Engineer: The target is a YpoC-like domain-containing protein from Bacillaceae: MDNDKIISDITEKWNARKEHLTSLFRNRDKSAVKVPMDEAIDAFLTFLFVMNGKRRPDKEIFQDDLIGLEYKPINLDERLSFILKKPNQYHSFVQLNELYLELLKLYAKMKIRKYKK

The starting binder is a nanobody, numbered sequentially like the target: QVQLVESGGGLVQPGGSLRLSCAASGFTISGKSMIWVRQAPGKGPEWIAYIGAKGTTIRDDSTKGRFTISRDNAKNTLYLQMTSLKPEDTALYYCARFSFTNEFSSYRGPGTQVTVSS

Folding the sequences together gives this model.
Amino acid sequence: MDNDKIISDITEKWNARKEHLTSLFRNRDKSAVKVPMDEAIDAFLTFLFVMNGKRRPDKEIFQDDLIGLEYKPINLDERLSFILKKPNQYHSFVQLNELYLELLKLYAKMKIRKYKK
Amino acid sequence: QVQLVESGGGLVQPGGSLRLSCAASGFTISGKSMIWVRQAPGKGPEWIAYIGAKGTTIRDDSTKGRFTISRDNAKNTLYLQMTSLKPEDTALYYCARFSFTNEFSSYRGPGTQVTVSS
């Protein structure tokens, strides 16, 4: 599958998940937020590797796997670690949305550089 | 060969303290994100303490600040200082590398038993 198509699909799914999670948190349905949050974090990791032109590790992803990625949000490992520990907190959802926005901005910048070569 | 080996568990009375150790070999813990996980009988595992590559720590709220994670890079050893122990802290405790995709990382030790009972 084309990397740009993969990223487009992830972005569309994130927009839908963002609306769904907003409703769940507004209704204080903490039992229902973990699965959508985990799926969104997993998709974020796929986005991260694909936009860097790297193969996502098949099994587990450790901090070491992020070191070689040129385009990534600042302090990513600590920010993701907090979100993964407390996925049912609204603050974690806010932080995940900020990570998606940062990655989308980096992706847009990377595409502009690519097309000017 | 990569190994993590926990020690320092045992039987302790309520209100007591224990310091668990996790000795690493075959890799260095300096600059890596590490966790302590516990699994009580009949319950699912839960990670209770995290230390990041730069030393930032995250504690589980359920322990109410009674547990402190630390490491000694010179000894390549991770620690969990436990205080004010309660019977509900009875569990198998193990250390692991933090994984973004698997809460209970395949990169872990066999664990050390902590039993809190009078």
């Amino acid at each position: 599958m084309d990397n740009d198509k993969i990223i487009s699909d992830i972005t569309e799914k994130w927009n839908a998940r963002k609306e769904h999670l907003t409703s769940l948190f507004r209704n204080r349905d903490k039992s229902a937020v973990k699965v959508p949050m985990d799926e969104a974090i997993d998709a974020f990791l796929t986005f991260l590797f694909v936009m860097n032109g790297k193969r996502r590790p098949d099994k587990e992803i450790f901090q070491d796997d992020l070191i070689g990625l040129e385009y990534k949000p600042i302090n990513l490992d600590e920010r993701l670690s907090f979100i993964l520990k407390k996925p049912n907190q609204y603050h974690s959802f806010v932080q995940l949305n900020e990570l998606y926005l940062e990655l989308l901005k980096l992706y847009a910048k990377m595409k502009i550089r690519k097309y000017k070569k | 060969q990569v190994q993590l080996v926990e020690s320092g568990g045992g039987l302790v009375q309520p209100g007591g303290s224990l310091r668990l150790s996790c000795a690493a070999s075959g890799f260095t813990i300096s600059g890596k994100s590490m966790i302590w996980v516990r699994q009580a009988p009949g319950k699912g595992p839960e990670w209770i303490a995290y230390i990041g590559a730069k030393g930032t720590t995250i504690r589980d709220d359920s322990t109410k600040g009674r547990f402190t994670i630390s490491r000694d890079n010179a000894k390549n050893t991770l620690y969990l200082q436990m205080t004010s122990l309660k019977p509900e802290d009875t569990a198998l405790y193990y250390c692991a590398r933090f994984s973004f995709t698997n809460e209970f990382s395949s990169y872990r030790g066999p664990g050390t038993q902590v039993t809190v009972s009078s």

Analyst: Every structure and every effect on binding here comes from a computational prediction of the interface, not from measurement.

Engineer: In the binder's CDR3, Ser106 hydrogen-bonds to target Glu60 through both backbone and side chain. Does the Ser106 to Phe mutant retain, exceed or fall short of the starting design's predicted binding?

Analyst: It retains it, and the starting design stays as the baseline. Phe106 only grazes target Glu60, while binder Lys32 gains a salt bridge to target Asp64. The serine's bonds seem dispensable or readily offset.

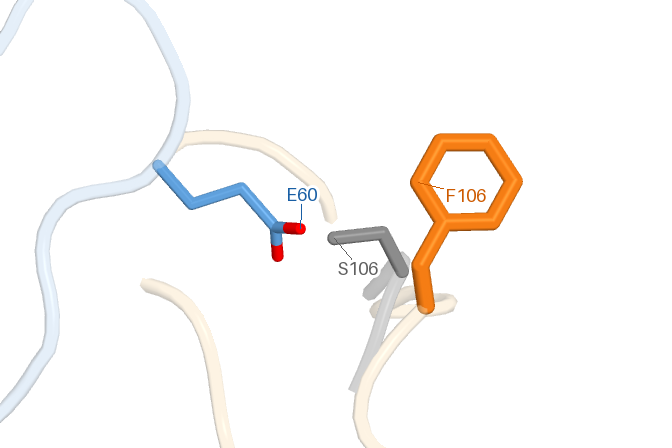
Binder Ser106 to Phe beside target Glu60, with the old side chain gray, the new one orange and target residues blue. The close-ups each come from a single predicted structure, whose polar contacts are dashed; the discussion ignores those that don't recur across predictions.

Engineer: Binder Glu103, also in CDR3, has no steady target contact. Is Glu103 to Lys predicted to outperform the baseline?

Analyst: Yes, and it becomes the baseline. Lys103 just brushes target Glu60, and binder Phe100 adds contact with target Gln63. Swapping negative charge for positive probably suits this acidic neighborhood.

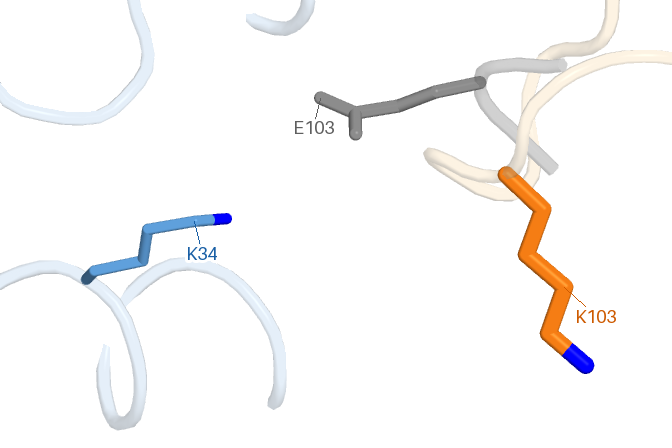
Binder Glu103 to Lys, shown with target Lys34.

Engineer: Binder Phe100 in CDR3 nestles among target Ile61, Phe62, Gln63, Leu66, Asp77 and Leu80, with a backbone-to-backbone hydrogen bond to Ile61. Is the Phe100 to Ser mutant a better binder?

Analyst: No, it is predicted to be far poorer. It has no reliable modelled pose, so its contacts are unknown. Small, polar serine presumably cannot fill the largely hydrophobic site that the ring occupies.

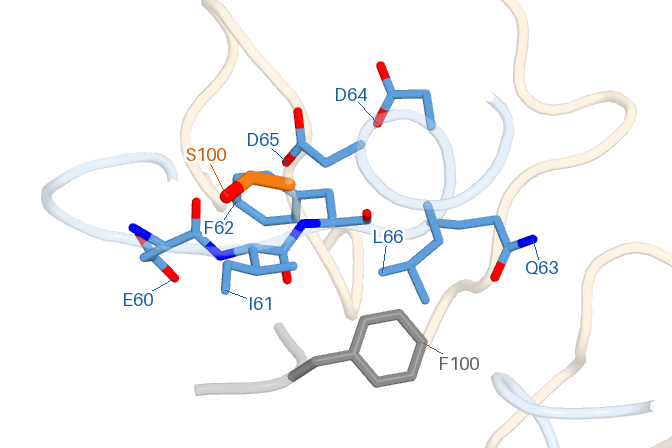
Binder Phe100 to Ser, laid onto the earlier design's pose, with target Glu60 through Leu66.

Engineer: Binder Ser106 still hydrogen-bonds to target Glu60. What's the predicted outcome of Ser106 to Asn?

Analyst: No meaningful shift, so serine stays. Asn106 hardly reaches target Glu60. Since both phenylalanine and asparagine give up the bond without clear cost, it probably contributes little.

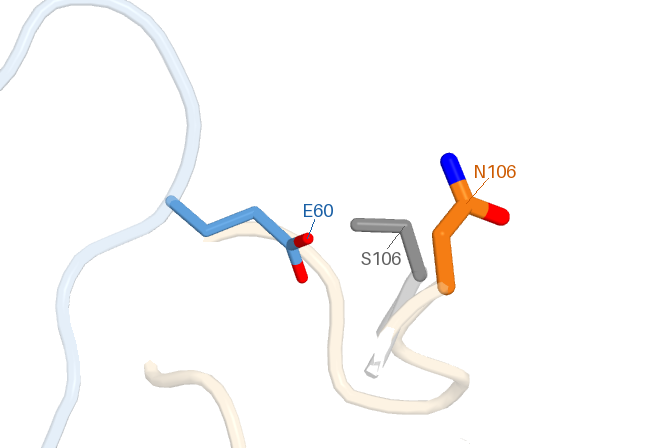
Binder Ser106 to Asn beside target Glu60.

Engineer: Binder Thr101 in CDR3 rests against target Glu60 and Ile61. How does Thr101 to Phe look?

Analyst: Poor; predicted binding deteriorates. Phe101 touches target Asp42, Leu45, Lys59 and Ile61, and binder Ser33 and Ser99 gain hydrogen bonds. These added contacts don't explain the decline, though a bulky ring may sit badly beside charged residues.

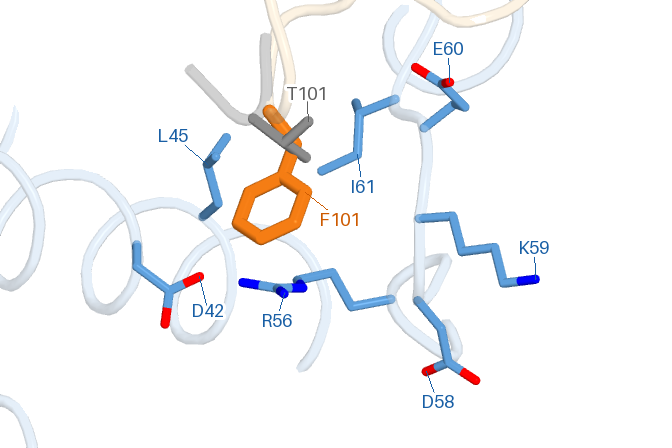
Binder Thr101 to Phe among target residues including Asp42, Leu45, Lys59, Glu60 and Ile61.

Engineer: In CDR2, binder Tyr50 touches and hydrogen-bonds to Ser81 on a target helix. Does Tyr50 to Phe retain, exceed or fall short of the baseline's predicted binding?

Analyst: It far exceeds it and becomes the baseline, keeping Lys103. Phe50 lies against target Asp77, Glu78 and Ser81. Binder Ser33 gains hydrogen bonds to target Gln63 and Asp77, and binder Ala53's backbone bonds to that same aspartate, although binder Trp47 loses its backbone bond to target Lys85. Removing the hydroxyl may let the ring and its neighbors settle more snugly on the helix.

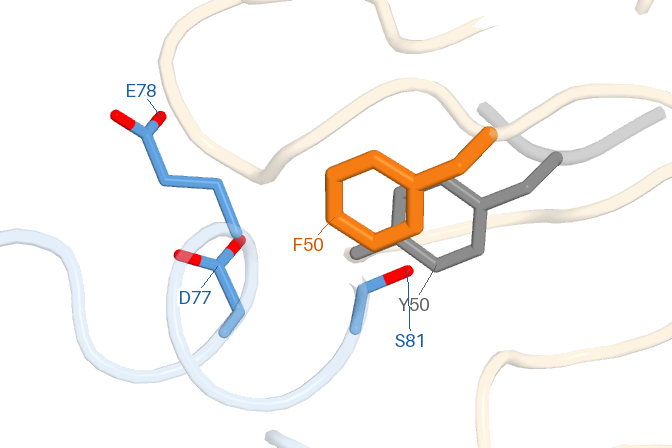
Binder Tyr50 to Phe with target Asp77, Glu78 and Ser81.

Engineer: Binder Phe98 in CDR3 contacts target Asp77, Ser81 and Leu84. Does Phe98 to Ile outperform the new baseline?

Analyst: No, it is predicted to underperform badly. Of those target residues, Ile98 keeps only Ser81, and binder Phe50 and Ala53 lose their hold on target Asp77. Isoleucine is hydrophobic too, but apparently lacks the ring's reach and flat face.

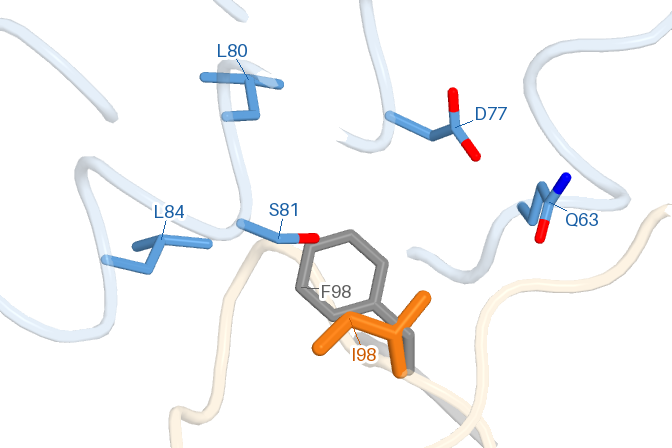
Binder Phe98 to Ile with target Gln63, Asp77, Leu80, Ser81 and Leu84.

Engineer: Binder Ser33 in CDR1 hydrogen-bonds to target Gln63 and Asp77. Is the Ser33 to Arg version a better binder?

Analyst: No, it is far poorer in the prediction. Arg33 forms a salt bridge with target Asp77 and hydrogen-bonds to its backbone and to target Ser81, but binder Phe50 loses its packing on the helix. The long side chain probably crowds the ring away, costing more than the salt bridge returns.

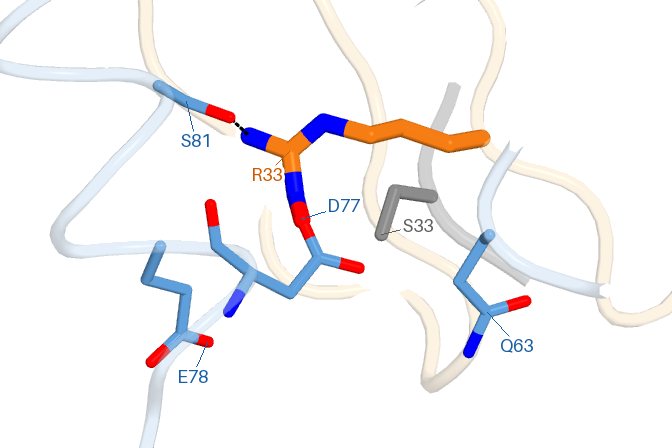
Binder Ser33 to Arg with target Gln63, Asp77, Glu78 and Ser81.

Engineer: Binder Ser99 in CDR3 hydrogen-bonds to target Glu60 and touches target Phe62. What's the outcome of Ser99 to Ile?

Analyst: A large reduction in predicted binding. Ile99 contacts target Glu60, Ile61 and Phe62, but its side chain cannot hydrogen-bond, and binder Thr101 loses its bond to target Ile61's backbone. This spot seems to need a small hydrogen-bond donor.

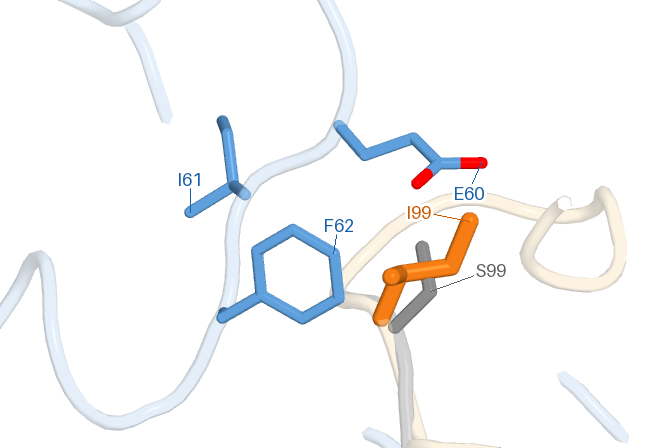
Binder Ser99 to Ile with target Glu60, Ile61 and Phe62.

Engineer: Binder Gly52 in CDR2 only skims target Asp77. How does Gly52 to Glu look?

Analyst: Very poor; modelled binding drops sharply. Glu52 puts negative charge near target Glu78. Binder Ser33 loses its bond to target Asp77, and binder Phe50 slips off both acidic residues. Repulsion and added bulk are likely causes.

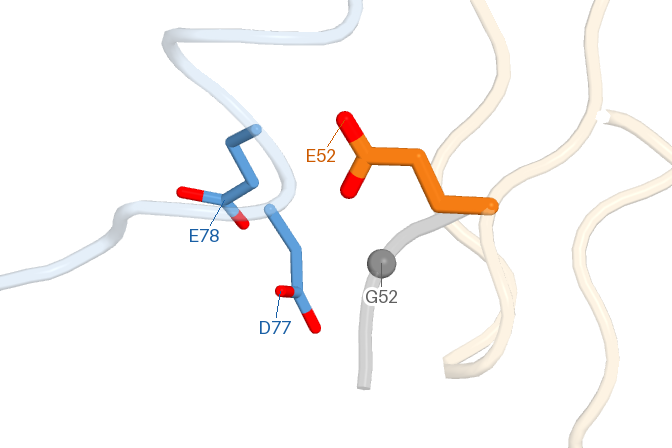
Binder Gly52 to Glu with target Asp77 and Glu78.

Engineer: Binder Phe50 covers target Asp77, Glu78 and Ser81. Does Phe50 to Ser retain, exceed or fall short of the baseline's predicted binding?

Analyst: It falls far short. Ser50 makes no lasting target contact, and binder Ser33, Ala53 and Phe98 lose interactions with target Asp77. The ring appears to support its neighbors' contacts as well as making its own.

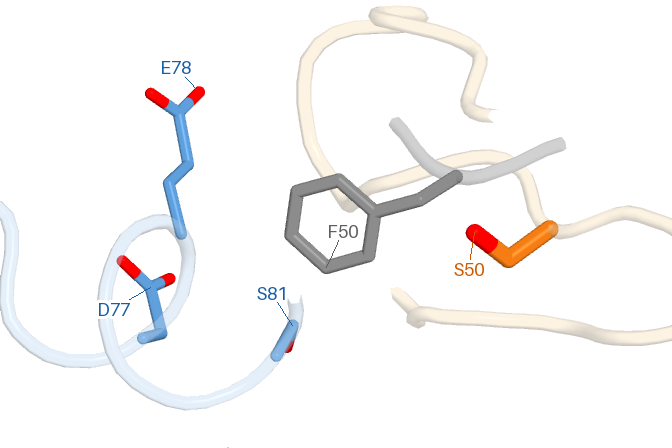
Binder Phe50 to Ser with target Asp77, Glu78 and Ser81.

Engineer: Binder Ala53 in CDR2 hydrogen-bonds through its backbone to target Asp77. Does Ala53 to Asn outperform the baseline?

Analyst: No, it is expected to underperform by a wide margin. Asn53 rests on target Gln63, and the backbone bond is gone. The larger side chain may pull the backbone out of position.

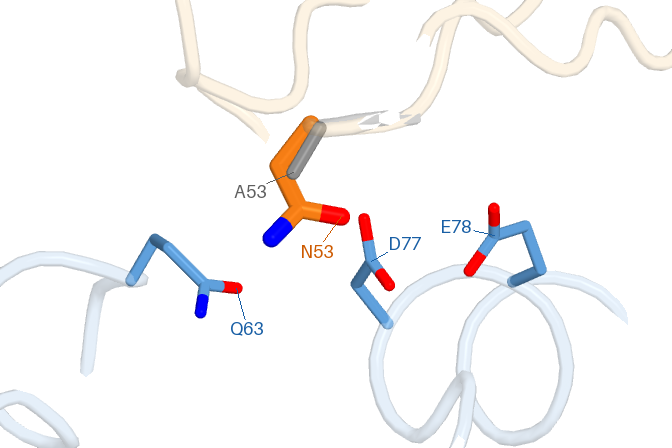
Binder Ala53 to Asn with target Gln63, Asp77 and Glu78.

Engineer: Binder Asn102 in CDR3 sits against target Glu60. Does Asn102 to Asp make a better binder?

Analyst: No, the prediction is a much poorer one. Asp102 brings negative charge close to target Glu60, and binder Arg59 and Lys103 lose the hydrogen bonds they make to target Lys85 in the baseline. Because the side chain's shape hardly changes, repulsion is the likely reason.

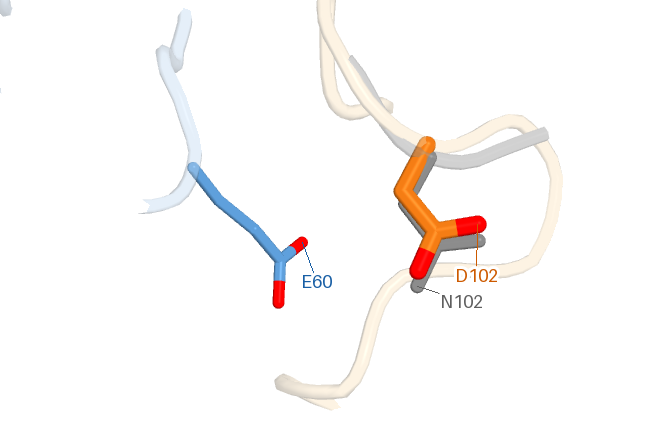
Binder Asn102 to Asp beside target Glu60.

Engineer: Back at binder Ser99, with its bond to target Glu60 and contact with target Phe62, what's the outcome of Ser99 to Asp?

Analyst: A steep reduction in computed binding. Asp99 hydrogen-bonds to target Ile61's backbone but presses a like charge against target Glu60. Neither isoleucine nor aspartate can donate serine's hydrogen bond, which may account for both results.

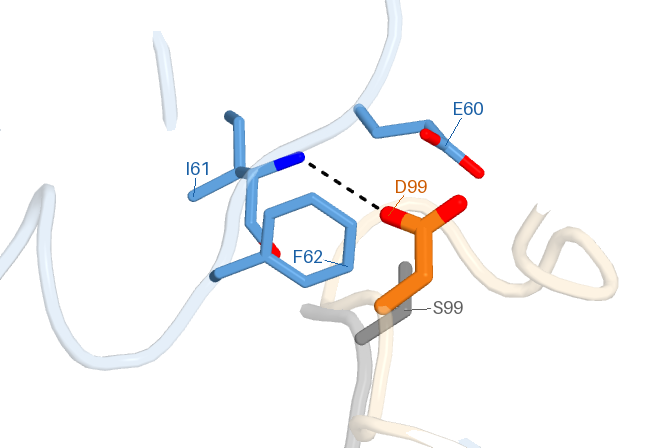
Binder Ser99 to Asp with target Glu60, Ile61 and Phe62.

Engineer: Binder Tyr107 in CDR3 leans on target Phe62. How does Tyr107 to Ala look?

Analyst: Promising: predicted binding improves, and this mutant becomes the baseline. Ala107 still touches target Phe62. Binder Ile58 gains contact with target Phe82, while binder Asp60 stops touching target Lys85. The large ring seems unnecessary, though the contacts don't clearly explain the gain.

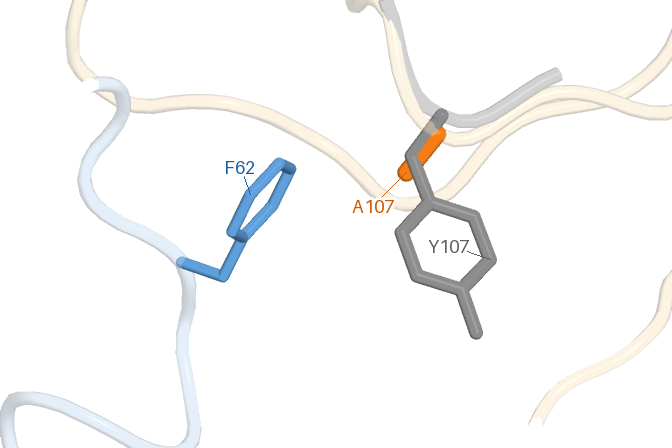
Binder Tyr107 to Ala beside target Phe62.

Engineer: Binder Ser105 in CDR3 lightly brushes target Glu60 and Phe62. Does Ser105 to Arg retain, exceed or fall short of this baseline's predicted binding?

Analyst: It falls short. Arg105 bonds to target Glu60 through its backbone, forming no salt bridge. Binder Ser99 loses its bond to that glutamate, and binder Ile58 and Arg59 lose contacts on the target helix. The extra bulk may disturb the fit without putting the charge to use.

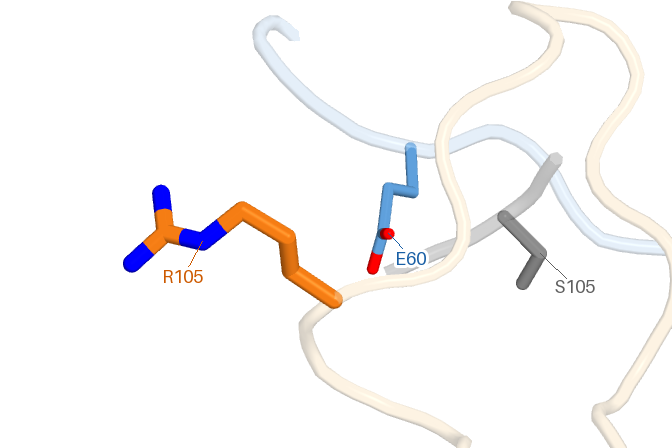
Binder Ser105 to Arg beside target Glu60, with the old binder laid onto the new pose.

Engineer: Binder Phe50 still lies across target Asp77, Glu78 and Ser81. Does Phe50 to His outperform the baseline?

Analyst: No, it is predicted to underperform severely. His50 scarcely reaches target Ser81, and binder Ser33 loses its bonds to target Gln63 and Asp77. Taken with tyrosine and serine, this suggests the position prefers a fully nonpolar ring.

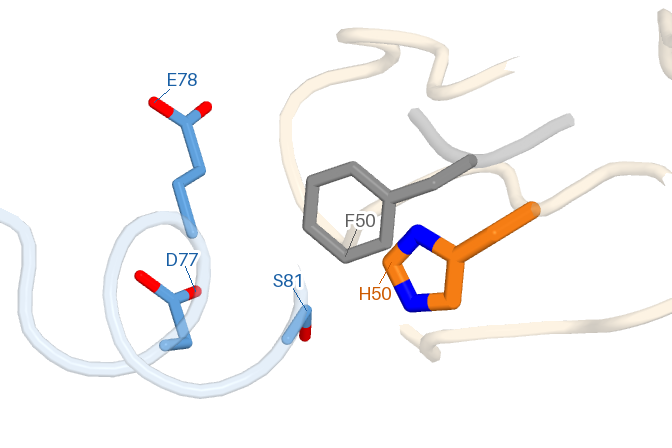
Binder Phe50 to His with target Asp77, Glu78 and Ser81.

Engineer: Which design is best overall?

Analyst: The one carrying the substitutions Tyr50 to Phe, Glu103 to Lys and Tyr107 to Ala. Its interface is modelled with confidence, and it is predicted to bind far better than the start: QVQLVESGGGLVQPGGSLRLSCAASGFTISGKSMIWVRQAPGKGPEWIAFIGAKGTTIRDDSTKGRFTISRDNAKNTLYLQMTSLKPEDTALYYCARFSFTNKFSSARGPGTQVTVSS

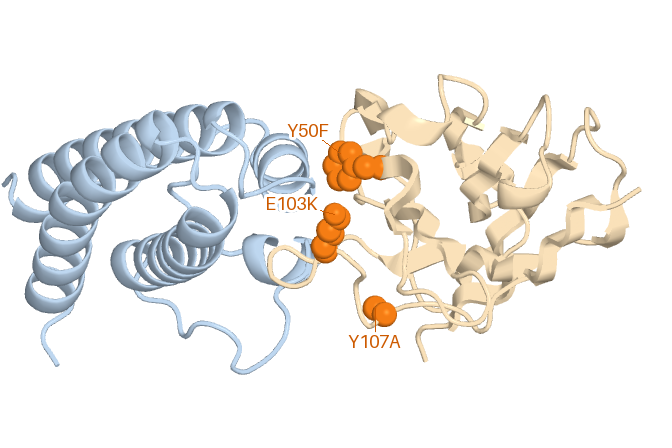
The whole final complex, with the target pale blue, the binder pale orange and the changed side chains Phe50, Lys103 and Ala107 as orange spheres.

Engineer: What does this target want from a binder?

Analyst: The predictions favor phenylalanines at binder positions 50, 98 and 100. The first two cover the target helix around Asp77 and Ser81, and the third fits between that helix and the target loop bearing Ile61 and Phe62.

Around them, the predictions favor small binder residues: Ser33 bonding to target Gln63 and Asp77, Gly52 and Ala53 close to the helix, Ser99 bonding to target Glu60, and Thr101 against target Ile61. Binder position 103 does better with lysine than glutamate, 107 does better with alanine than tyrosine, and 106 tolerates both substitutions tried.

They argue against negative charge at binder positions 52, 99 and 102, which face target glutamates, and against extra bulk at 33, 53, 99, 101 and 105. Even a new salt bridge can accompany weaker predicted binding when the aromatic packing is lost.